Designing a minibinder against phosphomevalonate dehydratase

The target is phosphomevalonate dehydratase, or possibly one domain of it. Its binding site combines two short helices, an exposed strand and neighboring loops. The binder has 65 residues, forming two helices with loops at either end.

Target sequence: MNVQVIVKGKTKGALLVSRNPINFLGGIDKKTGLVRDENHDLFGKSIANKILVFPFGVGSSVGAYTIYSLKYNKRAPLAMICLKADITTASGCAISNIPLVVVPKRDYESLKDGSKVSLDAIKGNIL

Starting binder: EKKPYFRIDEDLLKKLLRMFKEFIKFNPDDEDIEEKFSSYFKEIQRLFREYAKKNGIDPDFFLFF

Here is the predicted structure of the unmutated complex.
Amino acid sequence: MNVQVIVKGKTKGALLVSRNPINFLGGIDKKTGLVRDENHDLFGKSIANKILVFPFGVGSSVGAYTIYSLKYNKRAPLAMICLKADITTASGCAISNIPLVVVPKRDYESLKDGSKVSLDAIKGNIL
Amino acid sequence: EKKPYFRIDEDLLKKLLRMFKEFIKFNPDDEDIEEKFSSYFKEIQRLFREYAKKNGIDPDFFLFF
Repeated sequence: MNVQVIVKGKTKGALLVSRNPINFLGGIDKKTGLVRDENHDLFGKSIANKILVFPFGVGSSVGAYTIYSLKYNKRAPLAMICLKADITTASGCAISNIPLVVVPKRDYESLKDGSKVSLDAIKGNIL
Repeated sequence: EKKPYFRIDEDLLKKLLRMFKEFIKFNPDDEDIEEKFSSYFKEIQRLFREYAKKNGIDPDFFLFF
């Protein structure tokens, strides 16, 4: 599928798919990558070393620093796939060198949790 | 080939990194990290808005909270 590239990079990995927005500051443990928001569909799972799929980020702009802290702690996602690129997520990914792409809703809905994919956020495709 | 809506280009990335450089060495667990970061983030928001306006990008592309 073709994607809109926000932050360049290439990676391969397993998808971790969420249908809920992510509050990086309030909902993610920056040292472990565990989702600590009990009401989130990823609660109790780690986002570390996954290609994280979610609609968009919510909450405090300090969430960009949480994304950087995850990278510093080696617990960041390999890449992010979103419906919309909010400034917090885009800034965090840019400063952390985490590939970030945006996909249309139809393609987002086709992404299957646990599937292994190749993300080319230079040419703008997922295989 | 169609242009992407918005891509963080090298110029914007350089500005973001310059502004964030002072925080790279901070301990993420510092009690006042939110206060320290918020002033930098206001400038980051301004840079994104300027880039969108200059490049004819729909300002609704970015969700602001």

On the target, the strand includes Q4 to V7, one helix carries S61, Y65 and Y68, and the other runs through I87 to I95. All structures and outcomes here are computed, and none has been confirmed by experiment. Each trial is compared with the parent sequence, meaning the best design so far. Mutated positions always belong to the binder.

Trial 1. The mutations are F to K at position 26, R to K at 49, F to N at 61 and F to W at 64. Predicted binding increases. Binder F26 gives up a backbone hydrogen bond to target Y65, while positions 61 and 64 stop packing against target I6 and I87, respectively. Position 49 has no lasting contact either way. These losses do not explain the gain, but all four mutations enter the parent sequence.

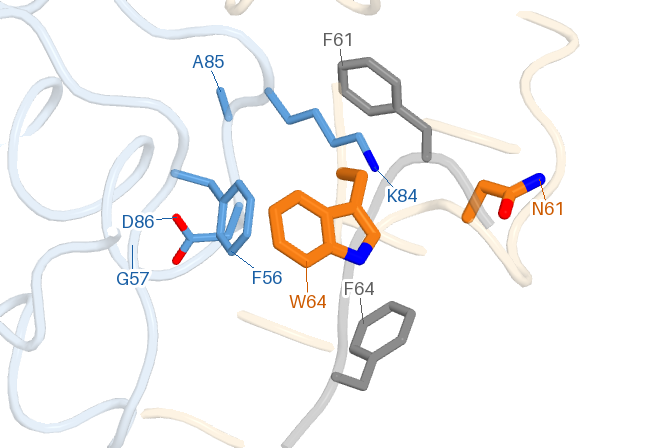
F64W and F61N near target F56, K84 and D86, with the old binder overlaid on the new pose, old side chains gray, new ones orange and target residues blue. Throughout, dashed lines are the polar contacts of just the one model drawn; some don't hold up in repeat predictions, and the text doesn't count them.

Trial 2. This changes F to Y at position 6, R to L at 7 and F to L at 41. The calculations indicate that complex formation is strongly disfavored. No reliable binding geometry emerges. In the parent, positions 6 and 7 lie along the target strand, and F41 rests against target S61, I87, T88 and S91. Leucine may be too small to bridge those two helices, though any of the three mutations could be responsible. They are dropped.

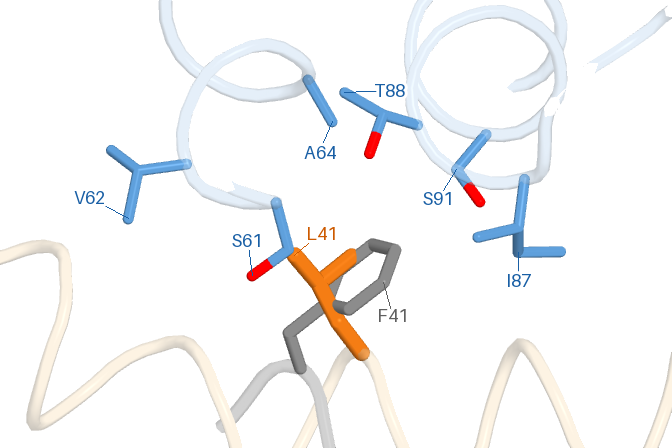
F41L beside target S61, I87, T88 and S91.

Trial 3. Here we have L to F at position 17, I to V at 33, S to I at 38 and F to L at 48. The variant shows a large predicted affinity loss and is discarded. The model cannot place it with confidence. Parent residues L17, I33 and F48 cover target I95, Y65 and I87, respectively, while S38 only grazes the target. Resizing three hydrophobic contacts at once plausibly spoils the fit.

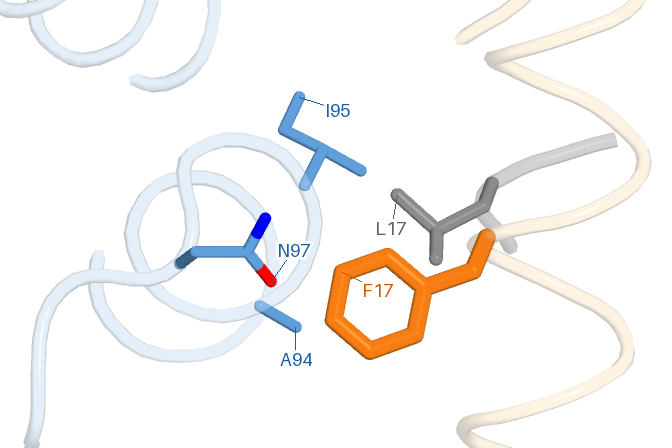
L17F beside target A94, I95 and N97.

Trial 4. The pair is R to L at position 7 and F to K at 23. Modelled binding is severely impaired, so neither is kept. Again there is no trustworthy pose. Binder R7 had lain against target V5, and F23 against target Y65. Leucine at 7 also appears in trial 2, which makes it suspect, but replacing a ring with a charge beside Y65 could hurt too.

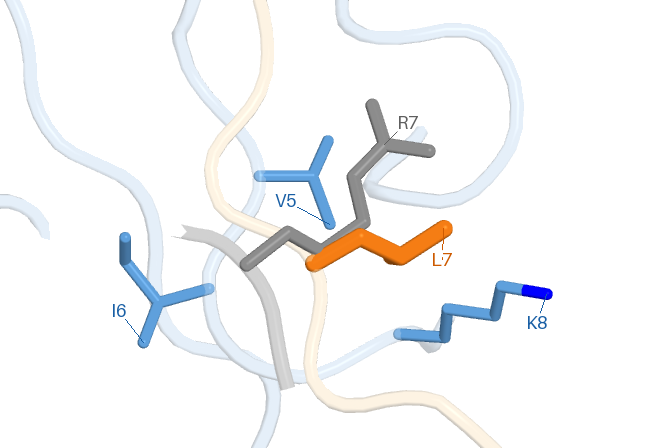
R7L beside target V5, I6 and K8.

Trial 5. Next come E to D at position 10 and I to V at 44. Binding comes out improved in the prediction, and both are carried forward. Binder E10 had no persistent contact, whereas D10 just reaches target K8, whose positive charge suits an acid. V44 brushes target I87 as well as S91, which I44 already grazed. Such light contacts explain the gain only weakly.

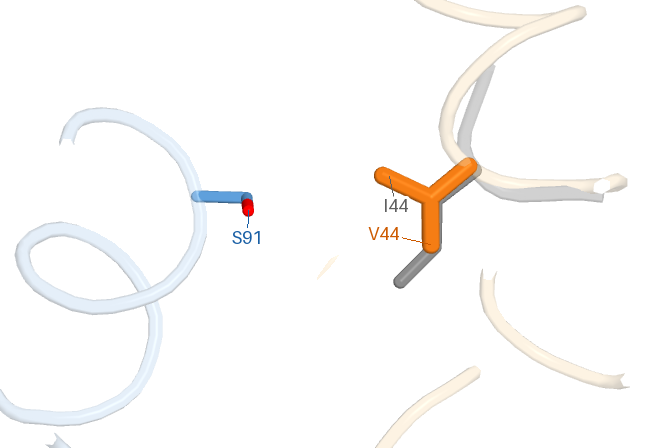
I44V beside target S91.

Trial 6. This trial makes F to I at position 41 and L to I at 63. Built into the parent sequence, they greatly loosen predicted binding and are rejected. Binder I41 touches target S61 and A64 but loses I87, T88 and S91. Binder I63 engages more closely than the leucine did, packing against target F56, K84 and D86 and forming backbone hydrogen bonds with A85 and I87. The lost bridge at 41 is the likelier cause.

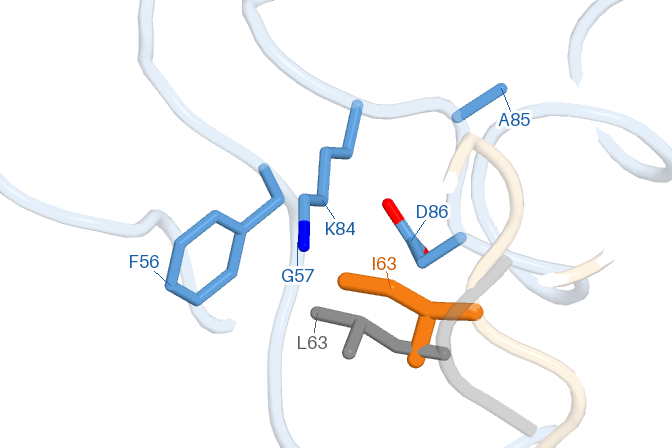
L63I beside target F56, K84, A85 and D86.

Trial 7. The mutations are L to K at position 17, Q to R at 45 and L to I at 63. The predicted change in binding is an increase, and all three are adopted. Binder K17 trades leucine's packing on target I95 for a hydrogen bond to N97, and R45 lies against target I87 as the glutamine did. I63 repeats its packing and backbone bonds from trial 6, now with F41 intact. That supports blaming position 41 earlier, without showing which mutation helps here.

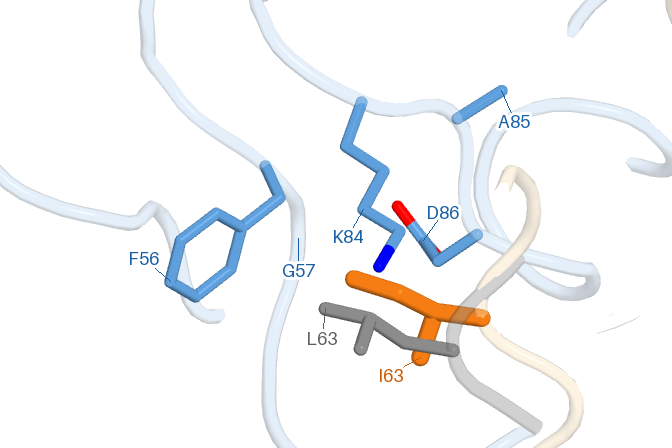
L63I with target F56, G57 and K84 to D86.

Trial 8. Now we have L to Q at position 16 and V to H at 44. Our calculations have these strongly disfavoring the complex, so the parent stands. Contacts hardly change: position 16 loses a glancing touch on target A94 but still grazes I95, and position 44 still grazes target S91. Polar side chains may disturb the binder's own hydrophobic core, which interface contacts would not reveal.

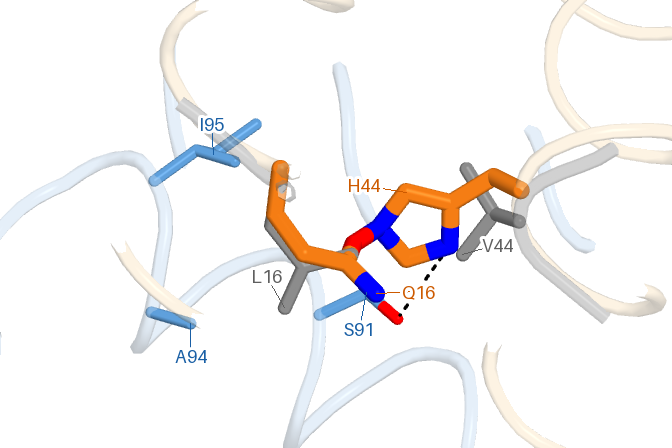
L16Q and V44H beside target S91, A94 and I95.

Trial 9. This changes I to L at position 24, I to L at 33 and F to I at 62. The variant gains predicted affinity and becomes the parent sequence. Binder L24 settles against target Y68, which the isoleucine only brushed, and L33 maintains the contact with target Y65. I62 keeps target I87 but releases A85 and D86. Elsewhere, binder I8 stops packing on target I6, and binder D30 loses a hydrogen bond to target Y65. A snugger fit against Y68 may outweigh these losses.

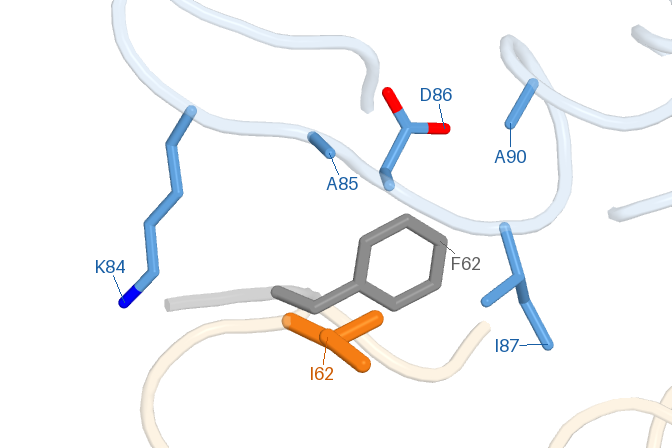
F62I beside target A85, D86, I87 and A90.

Trial 10. The pair is D to G at position 30 and F to M at 37. Computed binding is impaired, and both are dropped. Glycine removes a faint contact with target Y65. Methionine retains target V62 and Y65 but misses S61 and A64, which the phenylalanine covered. A flat ring probably suits this helix face better, although glycine may also make the binder's loop too flexible.

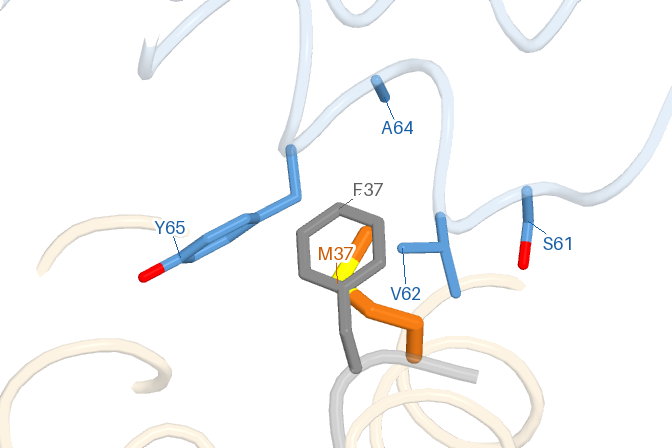
F37M beside target S61, V62, A64 and Y65.

Trial 11. Here the mutations are R to K at position 7 and F to I at 41. Binding is sharply reduced in the model, and neither is retained. Binder K7 sits more firmly on target V5 than the arginine did, and binder D30 gains a salt bridge to target K30 and a hydrogen bond to Y65. However, I41 holds only target S61, again abandoning I87, T88 and S91. The added polar contacts apparently cannot replace the ring.

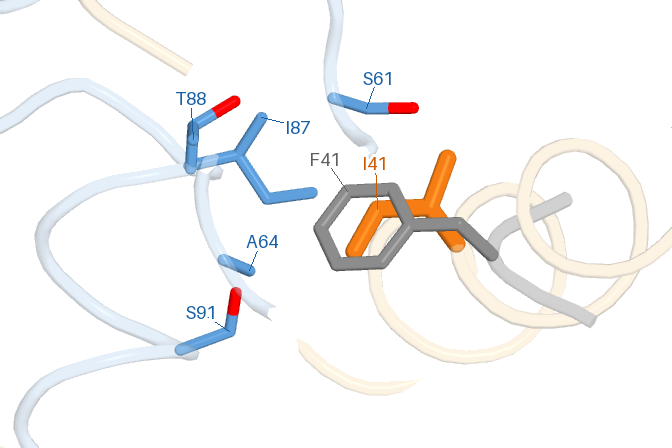
F41I beside target S61, I87, T88 and S91.

Trial 12. This trial makes D to Q at position 10 and F to T at 48. Introduced into the parent, they are predicted to weaken binding drastically and are discarded. No dependable pose is found. In this parent, D10 forms a salt bridge with target K8, and F48 covers target I87 and S91. Neutral glutamine cannot supply the charge, and threonine is much smaller than phenylalanine, so either could matter.

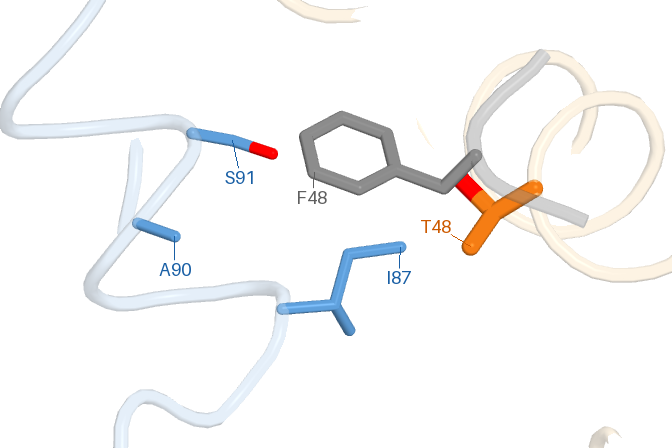
F48T beside target I87, A90 and S91.

Trial 13. The mutations are K to R at position 3, R to K at 7 and S to D at 38. Predicted binding is essentially unchanged, so the parent stays. Position 3 remains out of contact, K7 again packs against target V5, and D38 loses serine's light touch on target S61 and V62. Since lysine at 7 is tolerated here, isoleucine at 41 probably caused the loss in trial 11.

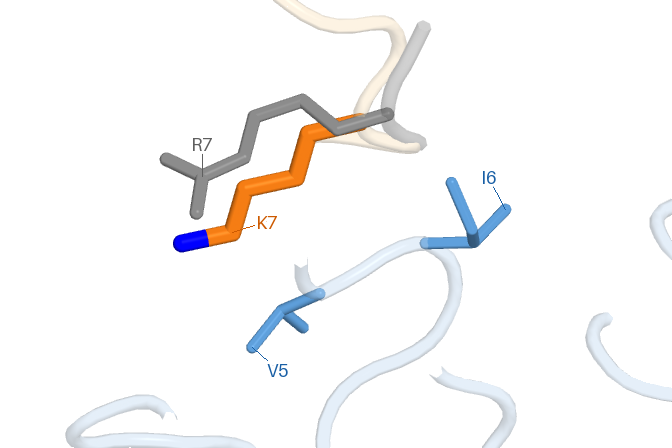
R7K beside target V5 and I6.

Trial 14. Next are F to I at position 23, F to Y at 41, F to M at 48 and I to L at 63. The calculations indicate that the set heavily disfavors complex formation, and it is rejected. Position 23 loses its slight contact with target Y65, Y41 loses target T88 and S91, and M48 loses target S91. L63 keeps all of isoleucine's contacts, although binder F65 slips off target G57 to G59. Even an added hydroxyl may be unwelcome at 41, but the mutations cannot be separated.

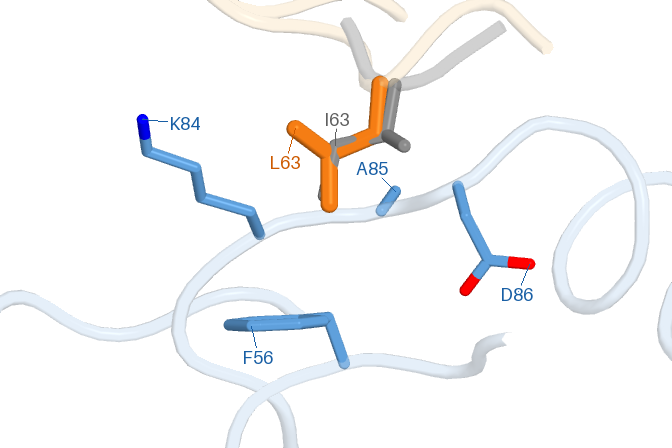
I63L beside target F56, K84, A85 and D86.

Trial 15. This changes I to T at position 8, F to L at 23, L to M at 24 and D to Y at 30. The variant suffers a large predicted affinity loss and is dropped. The pose shifts. Binder Y30 now packs against target L25, V62 and Y65 and hydrogen bonds to K30, while M24 moves from target Y68 to Y65 and position 23 loses touch. T8 gives up both the backbone bond to target I6 and the packing on A90. The new contacts seem to come at the expense of the hold on the strand.

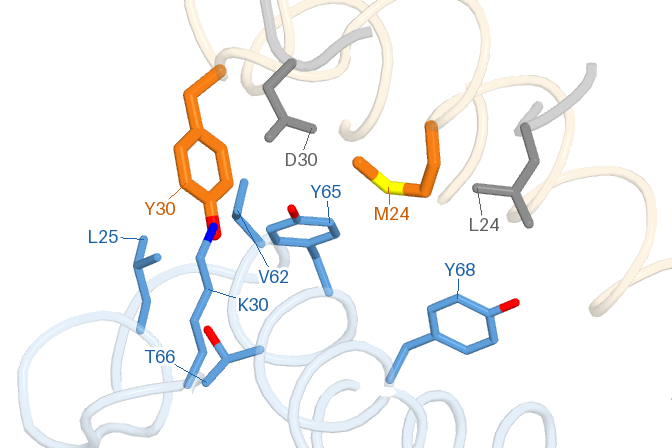
L24M and D30Y beside target L25, K30, V62, Y65 and Y68.

Trial 16. The mutations are F to K at position 41, F to Y at 48, I to V at 63 and F to M at 65. Modelled binding is greatly impaired, and none is kept. Binder K41 reaches only target S61, and V63 loses target F56 and the backbone bond to A85. M65 merely skims target G59 and T88, where phenylalanine covered G57 to S60, D86 and T88. Y48 gains a hydrogen bond to target S91, which seems too little to offset two missing rings.

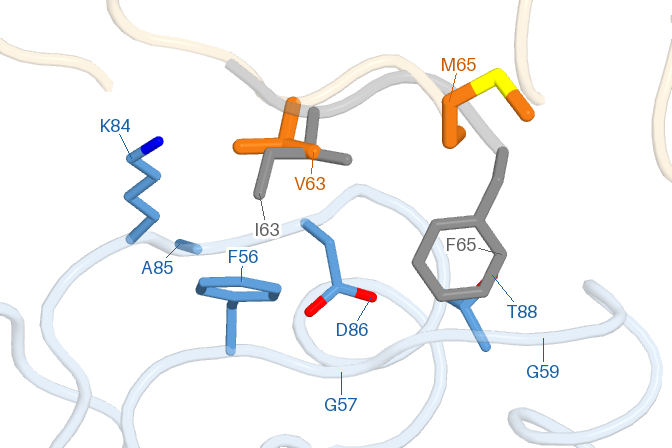
F65M and I63V beside target F56, G59, A85, D86 and T88.

The best design is the one from trial 9, which also carries the mutations from trials 1, 5 and 7. Its interface is modelled with confidence, and it is predicted to bind far better than the start.

Final binder: EKKPYFRIDDDLLKKLKRMFKEFLKKNPDDEDLEEKFSSYFKEVRRLFKEYAKKNGIDPDNIIWF

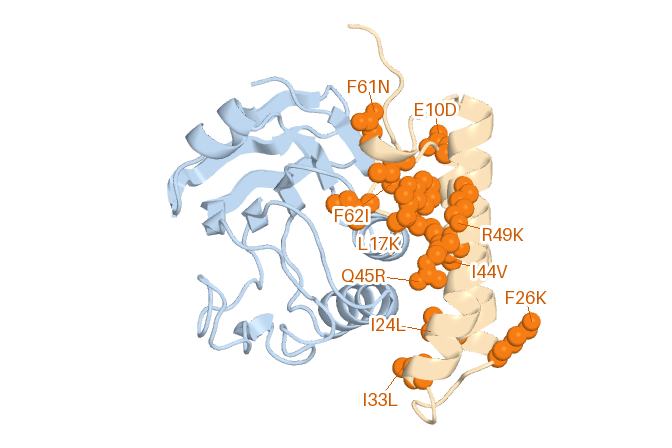
The whole final complex, with the target pale blue, the binder pale orange and side chains that differ from the start shown as orange spheres.

For this target, the predictions favor a row of phenylalanines across the two helices. The clearest case is binder F41, spanning target S61, I87, T88 and S91, since every variant replacing it fares far worse. Binder F37 and F48 flank it, while F20, L24 and L33 provide hydrophobic cover for target Y65 and Y68.

At the edges, the favored design has backbone hydrogen bonds from binder I8 to target I6 and from binder I63 to target A85 and I87, with the binder's terminal ring, F65, lying over the target's glycine-containing loop. Charged side chains suit polar partners: binder D10 with target K8, K17 with N97, and R45 with S61.

The predictions argue against shrinking the central rings and, less firmly because those mutations come in groups, against leucine at 7 or polar residues at 8, 16 and 44. Extra hydrogen bonds elsewhere do not appear to compensate for lost aromatic packing.